# A two-helix minibinder on a BclA C-terminal domain

The surface that the binder covers is a stretch of β-sheet, rich in aromatic and aliphatic side chains and bordered by loops bearing charged ones. It belongs to a BclA C-terminal domain-containing protein from Lachnospiraceae.

Target sequence: MKEEYYENPCCILDNNICDTKRGFAYFSRSGDIVSDLDTNIIDFNDVPVMTEIFDYNEGSIKIKSAGWYYIQYIINIPYNDEISTSFAIYGNNEALEGTIIEVSNKKSNTTNCYGAQTIVKLEKNTEINIKSLENINLKFAKPYKNSLSIFILKLI

Starting binder, 75 residues: SKKKKKEALKAVLSNLSSVFGVKMSDEVGDEDGDLKVKVIYYDDDDEDEEKKIRKKLLKEYVKDVIKYFKEKWNQ

Computed backbone of the complex, before any changes:
Amino acid sequence: MKEEYYENPCCILDNNICDTKRGFAYFSRSGDIVSDLDTNIIDFNDVPVMTEIFDYNEGSIKIKSAGWYYIQYIINIPYNDEISTSFAIYGNNEALEGTIIEVSNKKSNTTNCYGAQTIVKLEKNTEINIKSLENINLKFAKPYKNSLSIFILKLI
Amino acid sequence: SKKKKKEALKAVLSNLSSVFGVKMSDEVGDEDGDLKVKVIYYDDDDEDEEKKIRKKLLKEYVKDVIKYFKEKWNQ
């Protein structure tokens, strides 16, 4: 008898929390990079792409299924003025390891692209968002189609 | 809009390509039902069990993406 590998759900369950659902999400922002005055969260304003294991509200993405996730974000920074700040993906108000992007550059009238990614174990009801270190309002000289995006993929 | 949905589809496929180390392209026909995704694997036909599991997972995610965008295309 040969043992065949299947895509096995990690179904172990004491709490009936055997969550075998796959899921992916993609959120993006067009235009200026503006953080919330109170939270420093940067909102996404394009139509969300998300499967059933995600909810979205005002820049925060709620994870409804525990598991290991791949998360990547890309941010495009306009240097119309000198900028010194940082960004990260946060899970329940803690910066996720490997997602901190520090930016420091003089005015150059260019837009530079930065990205970071991680694989992280997330618990059910974790809220994922992108925050700046300080309140920011970064304006593009012309309309900019994809100033910020995040992709989330459940691995297991 | 259909233009924004196509851009989101390409972004999702680009990210899947990056995660799984493959090449992908989409073909969108005249109708929503003609959405096709080509996957080009790099030549690493090692019989490694880990690679077989990754390929199976990728195939399931490609099916999920096609289903998602076909269902949302008309909304």
């Amino acid at each position: 008898m040969k043992e065949e590998y299947y895509e096995n759900p990690c179904c172990i369950l004491d709490n009936n929390i055997c969550d075998t659902k796959r899921g992916f999400a993609y959120f993006s922002r067009s235009g200026d990079i503006v953080s919330d005055l109170d939270t420093n969260i940067i909102d996404f304003n394009d139509v969300p792409v998300m499967t059933e294991i995600f909810d979205y509200n005002e820049g925060s993405i709620k994870i409804k299924s525990a598991g290991w996730y791949y998360i990547q974000y890309i941010i495009n920074i306009p240097y119309n003025d000198e900028i010194s700040t940082s960004f990260a993906i946060y899970g329940n108000n803690e910066a996720l390891e490997g997602t901190i992007i520090e930016v420091s550059n003089k005015k150059s009238n260019t837009t530079n692209c930065y990205g970071a990614q991680t694989i992280v174990k997330l618990e059910k009801n974790t809220e994922i968002n992108i925050k700046s270190l300080e309140n920011i309002n970064l304006k593009f000289a012309k309309p900019y189609k994809n100033s910020l995006s995040i992709f989330i993929l459940k691995l297991i | 809009s259909k233009k924004k949905k196509k851009e989101a589809l390409k972004a999702v496929l680009s990210n899947l390509s990056s995660v799984f180390g493959v090449k992908m392209s989409d073909e969108v026909g005249d109708e929503d039902g003609d959405l096709k995704v080509k996957v080009i694997y790099y030549d690493d036909d090692d019989e490694d069990e880990e690679k077989k599991i990754r390929k199976k997972l990728l195939k399931e995610y490609v099916k999920d993406v096609i289903k998602y965008f076909k269902e949302k295309w008309n909304q």

All structures here are computed, and every verdict on binding comes from a prediction of the interface, not from measurement. A script chooses the mutations, and each design is made from the running best and compared with it. Mutated residues are the binder's; the residues they touch are the target's.

## The aromatic floor and its borders

The first design has glutamine in place of Val12, which rests on Phe24 and Tyr26 from helix 1, and glutamate in place of Leu57, which grazes Arg22 and Leu155 from helix 2. Predicted affinity decreases sharply. No reliable binding arrangement emerges, perhaps because a polar amide is poorly suited to burial against aromatic rings.

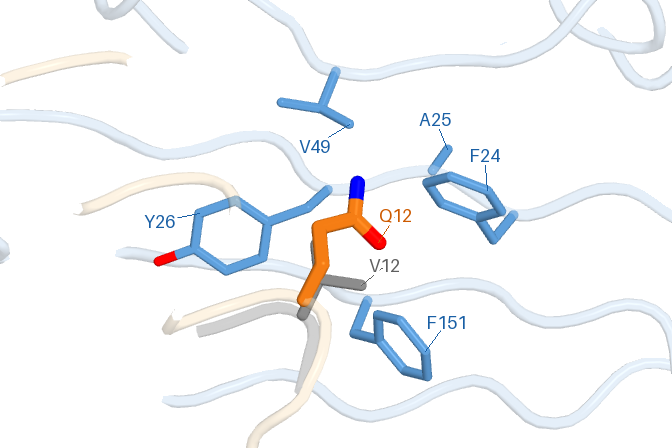
Glutamine in place of Val12, overlaid on the earlier pose near target Phe24 and Tyr26, with the old side chain gray, the new one orange and target residues blue. Each close-up shows one of several predicted models, with close polar atoms joined by dashes; a bond that most other predictions lack is treated as absent in the text.

On helix 2, Tyr68 lies against Phe24, Val49 and Met50 and hydrogen-bonds to the Met50 backbone, while Phe69 touches Val49. With arginine in place of Tyr68 and methionine in place of Phe69, the design scores far below the running best. Its placement is uncertain; flexible chains, one charged, probably cover this nonpolar patch less well than rings.

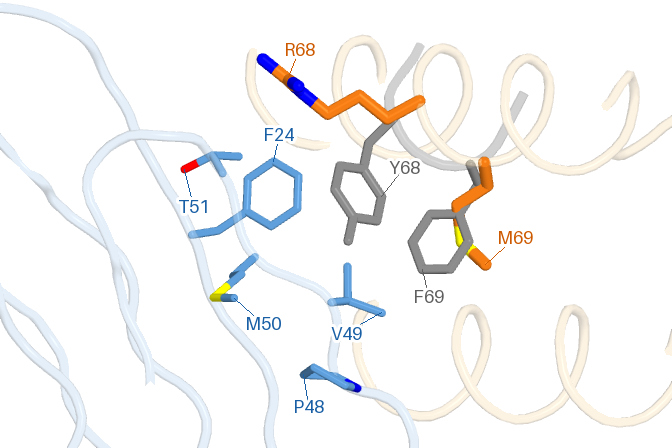
Arginine in place of Tyr68 and methionine in place of Phe69, near target Phe24, Val49 and Met50.

Next come isoleucine in place of Ala11, which touches Tyr26; glutamate in place of Asp45, a loop residue without steady target contact; and leucine in place of Glu60, a salt-bridge partner of Arg22. Predicted affinity is essentially unchanged. Ile11 still meets Tyr26 and Leu60 leans on Arg22, although binder Val12 loses Tyr26 and Leu16 loses Phe151. The salt bridge at 60 appears dispensable.

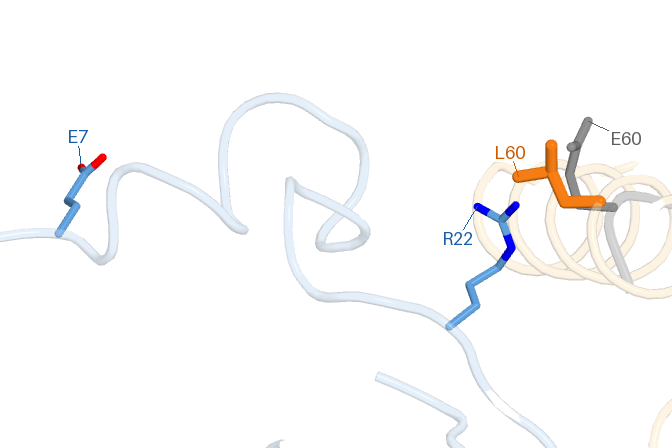
Leucine in place of Glu60, with target Glu7 and Arg22.

Another design puts leucine in place of Ile53, which has no lasting target contact, and arginine in place of Val65, which sits on Phe24. The pair is predicted to impair binding severely. The model cannot settle on a complex, plausibly because a long, charged chain does not fit valine's nonpolar niche.

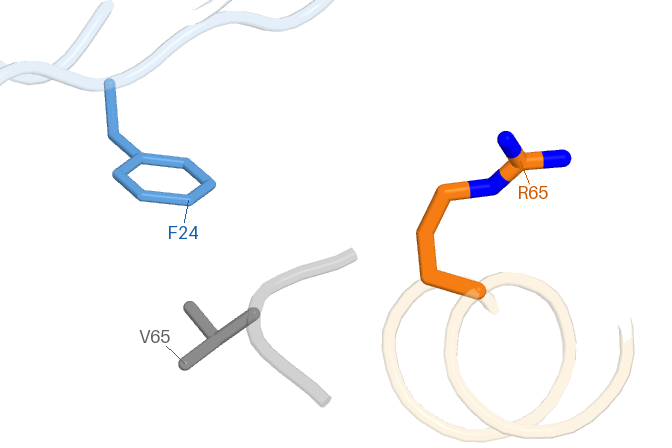
Arginine in place of Val65, overlaid on the earlier pose beside target Phe24.

Ala8 brushes Tyr26 and Val49, Val12 rests on Phe24 and Tyr26, and Asp64 pairs with Arg22. Leucine in place of Ala8, arginine in place of Val12 and serine in place of Asp64 make a much poorer predicted binder. No dependable pose results. Charge on the aromatic floor and removal of the Arg22 partner are both plausible causes.

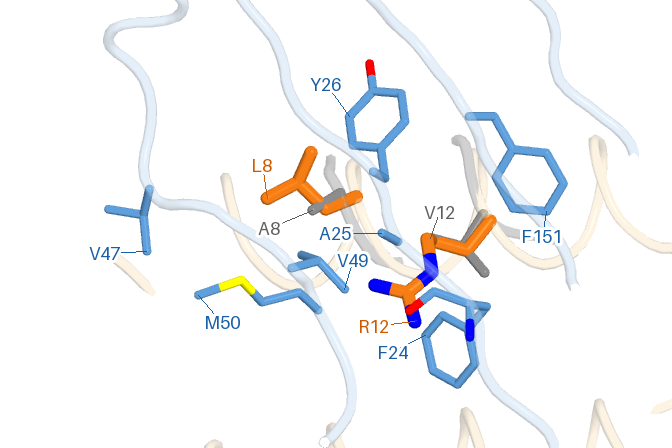
Arginine in place of Val12 and leucine in place of Ala8, overlaid on the earlier pose near target Phe24, Tyr26 and Val49.

The following design has arginine in place of Glu49, which makes no steady target contact; aspartate in place of Glu60, paired with Arg22; and tryptophan in place of Tyr68, on Phe24, Val49 and Met50. Predicted affinity increases, and this becomes the running best. Trp68 keeps those partners and the Met50 backbone hydrogen bond. Arg49 makes no steady contact either, Asp60 only skims Arg22, and binder Val12 loses Phe24. The broader indole may cover the patch better, though its contribution is not isolated.

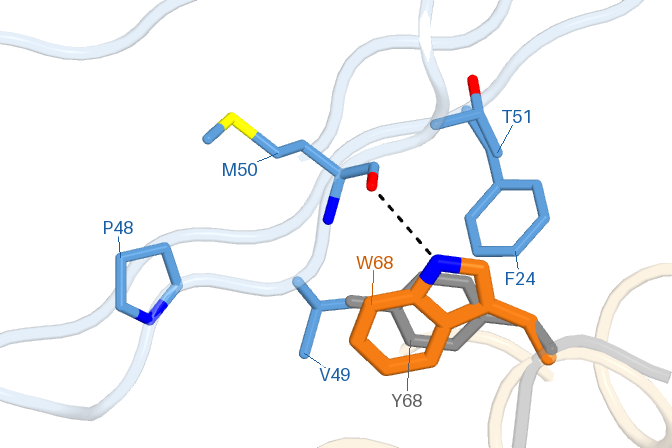
Tryptophan in place of Tyr68, beside target Phe24, Val49 and Met50.

## The C-terminal strand and its neighbors

Leu16 nestles against Phe151 and Leu153, and Asp64 forms its salt bridge with Arg22. Valine in place of Leu16 and asparagine in place of Asp64 are predicted to impair binding greatly. The binder finds no convincing position. Both changes look conservative, but valine shortens the reach and asparagine removes the charge, and either could matter.

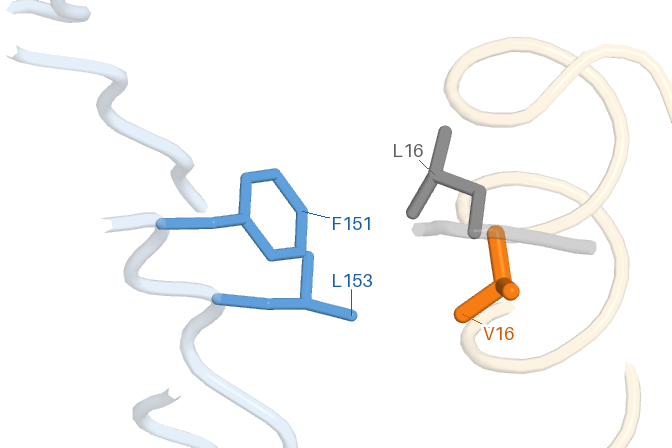
Valine in place of Leu16, near target Phe151 and Leu153.

Threonine in place of Asn15, which touches Phe151, is combined with tyrosine in place of Phe20, which touches Leu153. The design scores well below the running best. Thr15 contacts Tyr70 and Phe151, and Tyr20 trades its packing for a hydrogen bond to the Leu155 backbone. Binder Val12 and Phe69 gain Phe24, but Val12 loses Tyr26, Leu16 loses Phe151 and Lys4 loses its hydrogen bond to Ser30. The new contacts seemingly fail to repay those lost.

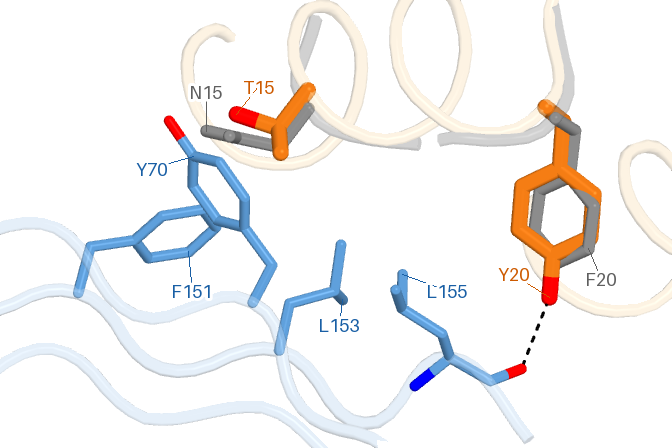
Threonine in place of Asn15 and tyrosine in place of Phe20, with the old binder overlaid on the new pose near target Tyr70, Phe151, Leu153 and Leu155.

Tyr61 lies against Arg22 and Leu153 and hydrogen-bonds to the backbones of Gly23 and Lys154; Phe69 touches Val49. With aspartate in place of Tyr61 and methionine in place of Phe69, predicted affinity decreases steeply. The complex is unresolved. Aspartate probably can neither fill the ring's space nor reach its backbone partners, though Met69 may share the blame.

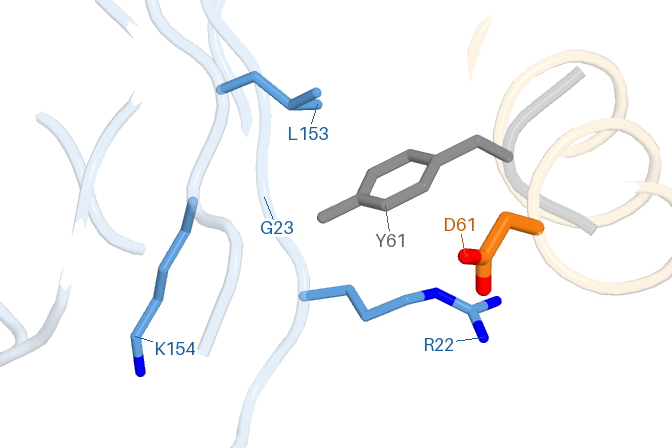
Aspartate in place of Tyr61, overlaid on the earlier pose near target Arg22, Gly23, Leu153 and Lys154.

Tyrosine in place of Leu16, on Phe151 and Leu153, comes with glutamate in place of Asp60, at the fringe of Arg22. This is a far poorer predicted binder. Tyr16 adds Phe24 and Glu60 restores the salt bridge, but the binder shifts. Although its Val12 and Asn15 gain contacts, its Lys4 and Glu7 lose their salt bridges with Asp46 and Lys145. The larger ring may push helix 1 out of position.

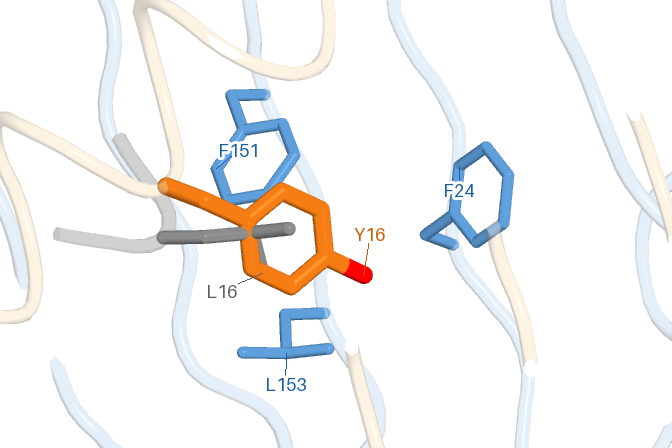
Tyrosine in place of Leu16, among target Phe24, Phe151 and Leu153.

## The loops around the sheet

Lys4 bonds to Ser30 and Asp46, Ala11 touches Tyr26, and Phe69 touches Val49. Arginine in place of Lys4, histidine in place of Ala11 and tyrosine in place of Phe69 score far below the running best. In a shifted pose, Arg4 lies on Val47 and His11 hydrogen-bonds to Tyr26 and Asn146. Tyr69 loses steady contact and binder Trp68 loses its Met50 hydrogen bond, suggesting that the rearrangement comes at the expense of helix 2.

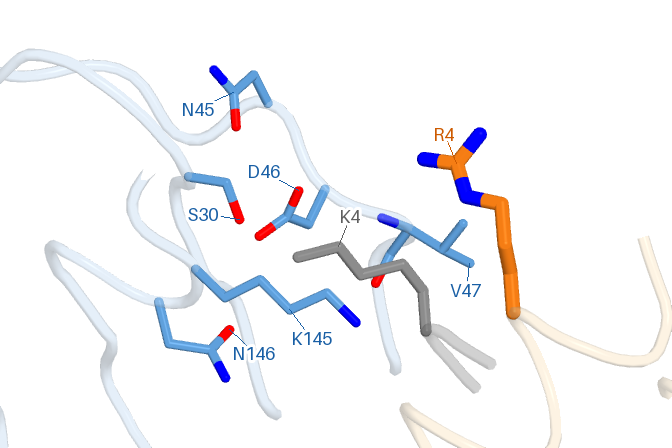
Arginine in place of Lys4, near target Ser30, Asp46 and Val47.

The next design carries phenylalanine in place of Glu7, the partner of Lys145; isoleucine in place of Ala11, on Tyr26; and glutamine in place of Val19, on Tyr70 and Leu153. Predicted affinity decreases greatly, and no trustworthy pose remains. Since Ile11 was tolerated earlier, the lost charge pair or the polar group at 19 is the likelier cause.

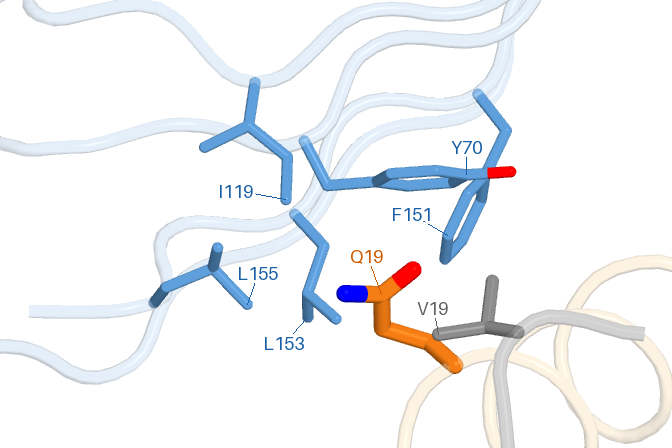
Glutamine in place of Val19, near target Tyr70, Phe151 and Leu153.

Phenylalanine in place of Leu16, tryptophan in place of Asp64 and phenylalanine in place of Trp68 alter the contacts with Phe151 and Leu153, with Arg22, and with the Phe24–Val49–Met50 patch, respectively. They are predicted to impair binding heavily. The binder's position is undefined. Phe16 may crowd its site, Trp64 cannot form a salt bridge, and Phe68 has no side-chain hydrogen-bond donor.

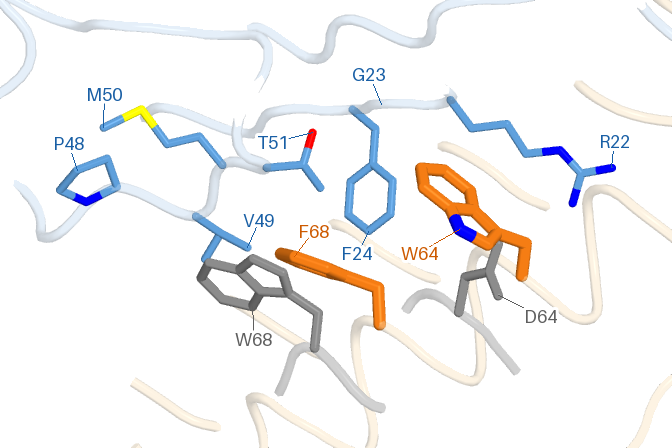
Phenylalanine in place of Trp68 and tryptophan in place of Asp64, near target Arg22, Phe24, Val49 and Met50.

## The Tyr26 edge and the helix 2 face

Lys3 lies near the like-charged Lys145, Lys4 bonds to Ser30 and Asp46, and Ala8 touches Tyr26. With arginine in place of Lys3, glutamate in place of Lys4 and arginine in place of Ala8, the design scores level with the running best, which is retained. Arg3 remains near Lys145 and Glu4 disengages. Arg8 spans Tyr26 and Val49 and hydrogen-bonds to Ser28 and the Val47 backbone, possibly offsetting the loss at 4.

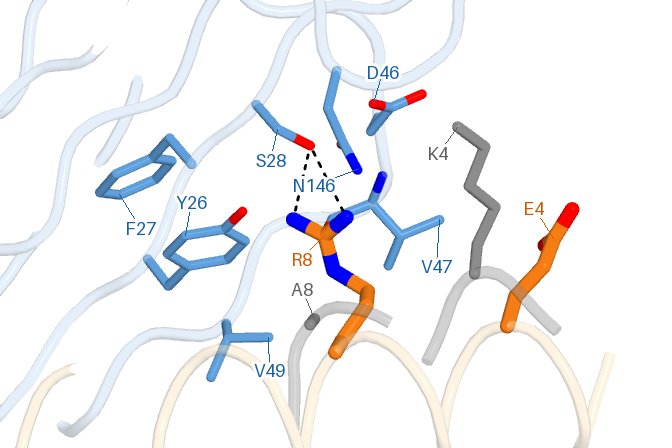
Arginine in place of Ala8 and glutamate in place of Lys4, near target Tyr26, Ser28, Asp46 and Val47.

Asparagine in place of Ala8, on Tyr26, is paired with leucine in place of Asp60, which skims Arg22. The result is a better predicted binder and the new running best. Asn8 reaches both Tyr26 and Val49, while Leu60 stays marginal. Binder Tyr61 gains a hydrogen bond to the Leu155 backbone, and Lys4 loses the one to Ser30. Fuller packing at 8 may help, as may leucine's greater helix propensity.

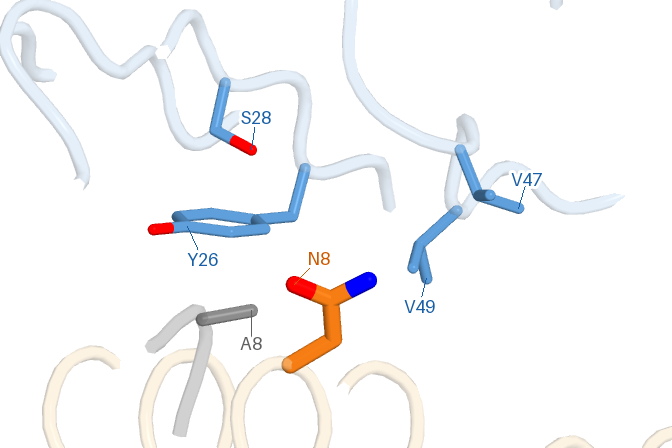
Asparagine in place of Ala8, near target Tyr26 and Val49.

Glutamate in place of Leu60, at the edge of Arg22, and glutamate in place of Val65, on Phe24, are tried together. Predicted affinity decreases drastically, leaving no credible complex. The starting binder accommodates Glu60, so burying charge at 65 is the likelier problem, consistent with the earlier arginine there.

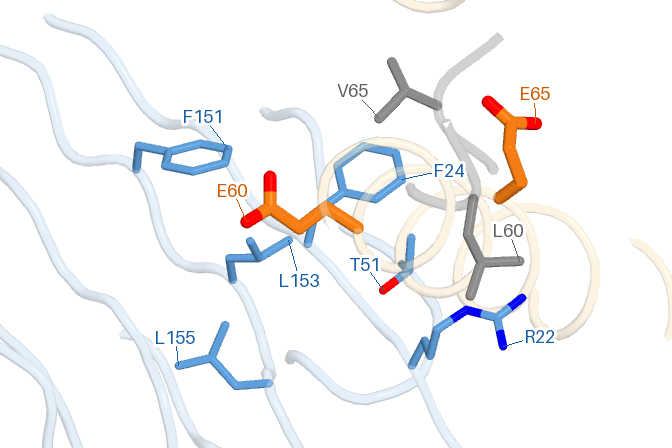
Glutamate in place of both Val65 and Leu60, overlaid on the earlier pose near target Arg22 and Phe24.

Asn8 touches Tyr26 and Val49, while Trp68 now covers Thr51 as well as Phe24, Val49 and Met50. Alanine in place of Asn8 and tyrosine in place of Trp68 score far below the running best. Ala8 only brushes Val49, and Tyr68 keeps the Met50 hydrogen bond but misses Thr51. The pose shifts, and binder Lys4 and Phe20 lose packing against Asp46 and Leu153. The larger side chains at 8 and 68 probably matter, though their shares cannot be separated.

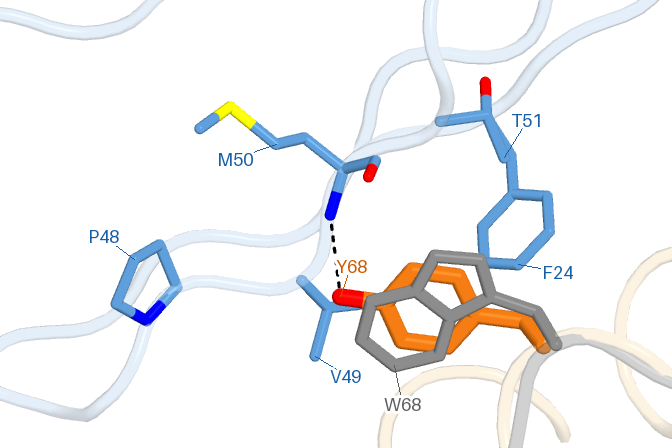
Tyrosine in place of Trp68, with the old binder overlaid on the new pose near target Phe24, Val49, Met50 and Thr51.

## The whole interface

The best design overall carries Asn8, Arg49, Leu60 and Trp68. It scores far above the starting binder, and its interface is predicted with confidence.

Final sequence: SKKKKKENLKAVLSNLSSVFGVKMSDEVGDEDGDLKVKVIYYDDDDEDREKKIRKKLLKLYVKDVIKWFKEKWNQ

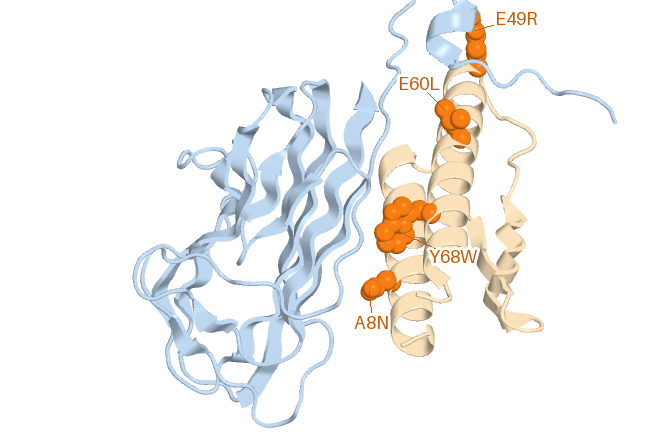
The final complex, with the target pale blue, the binder pale orange and side chains that differ from the start as orange spheres.

Because mutations come in groups, preferences at single positions are inferences. The predictions favor a closely fitted nonpolar core: binder Val12 and Val65 on target Tyr26 and Phe24, and binder Leu16, Val19 and Phe20 across target Phe151, Tyr70 and Leu153. They also favor aromatic side chains that can hydrogen-bond to the target backbone, with Tyr61 at the C-terminal strand and Trp68 at Met50, next to binder Phe69 on Val49.

At the rim, they favor a side chain at binder position 8 that reaches both Tyr26 and Val49, and retention of binder Asp64 and Glu7 opposite target Arg22 and Lys145. Position 60 needs no salt bridge, and the one from Lys4 may be replaceable. The changes to avoid, by these predictions, are polar or charged groups at 12, 19 and 65, a smaller or bulkier residue at 16, and loss of the hydrogen-bonding rings at 61 and 68.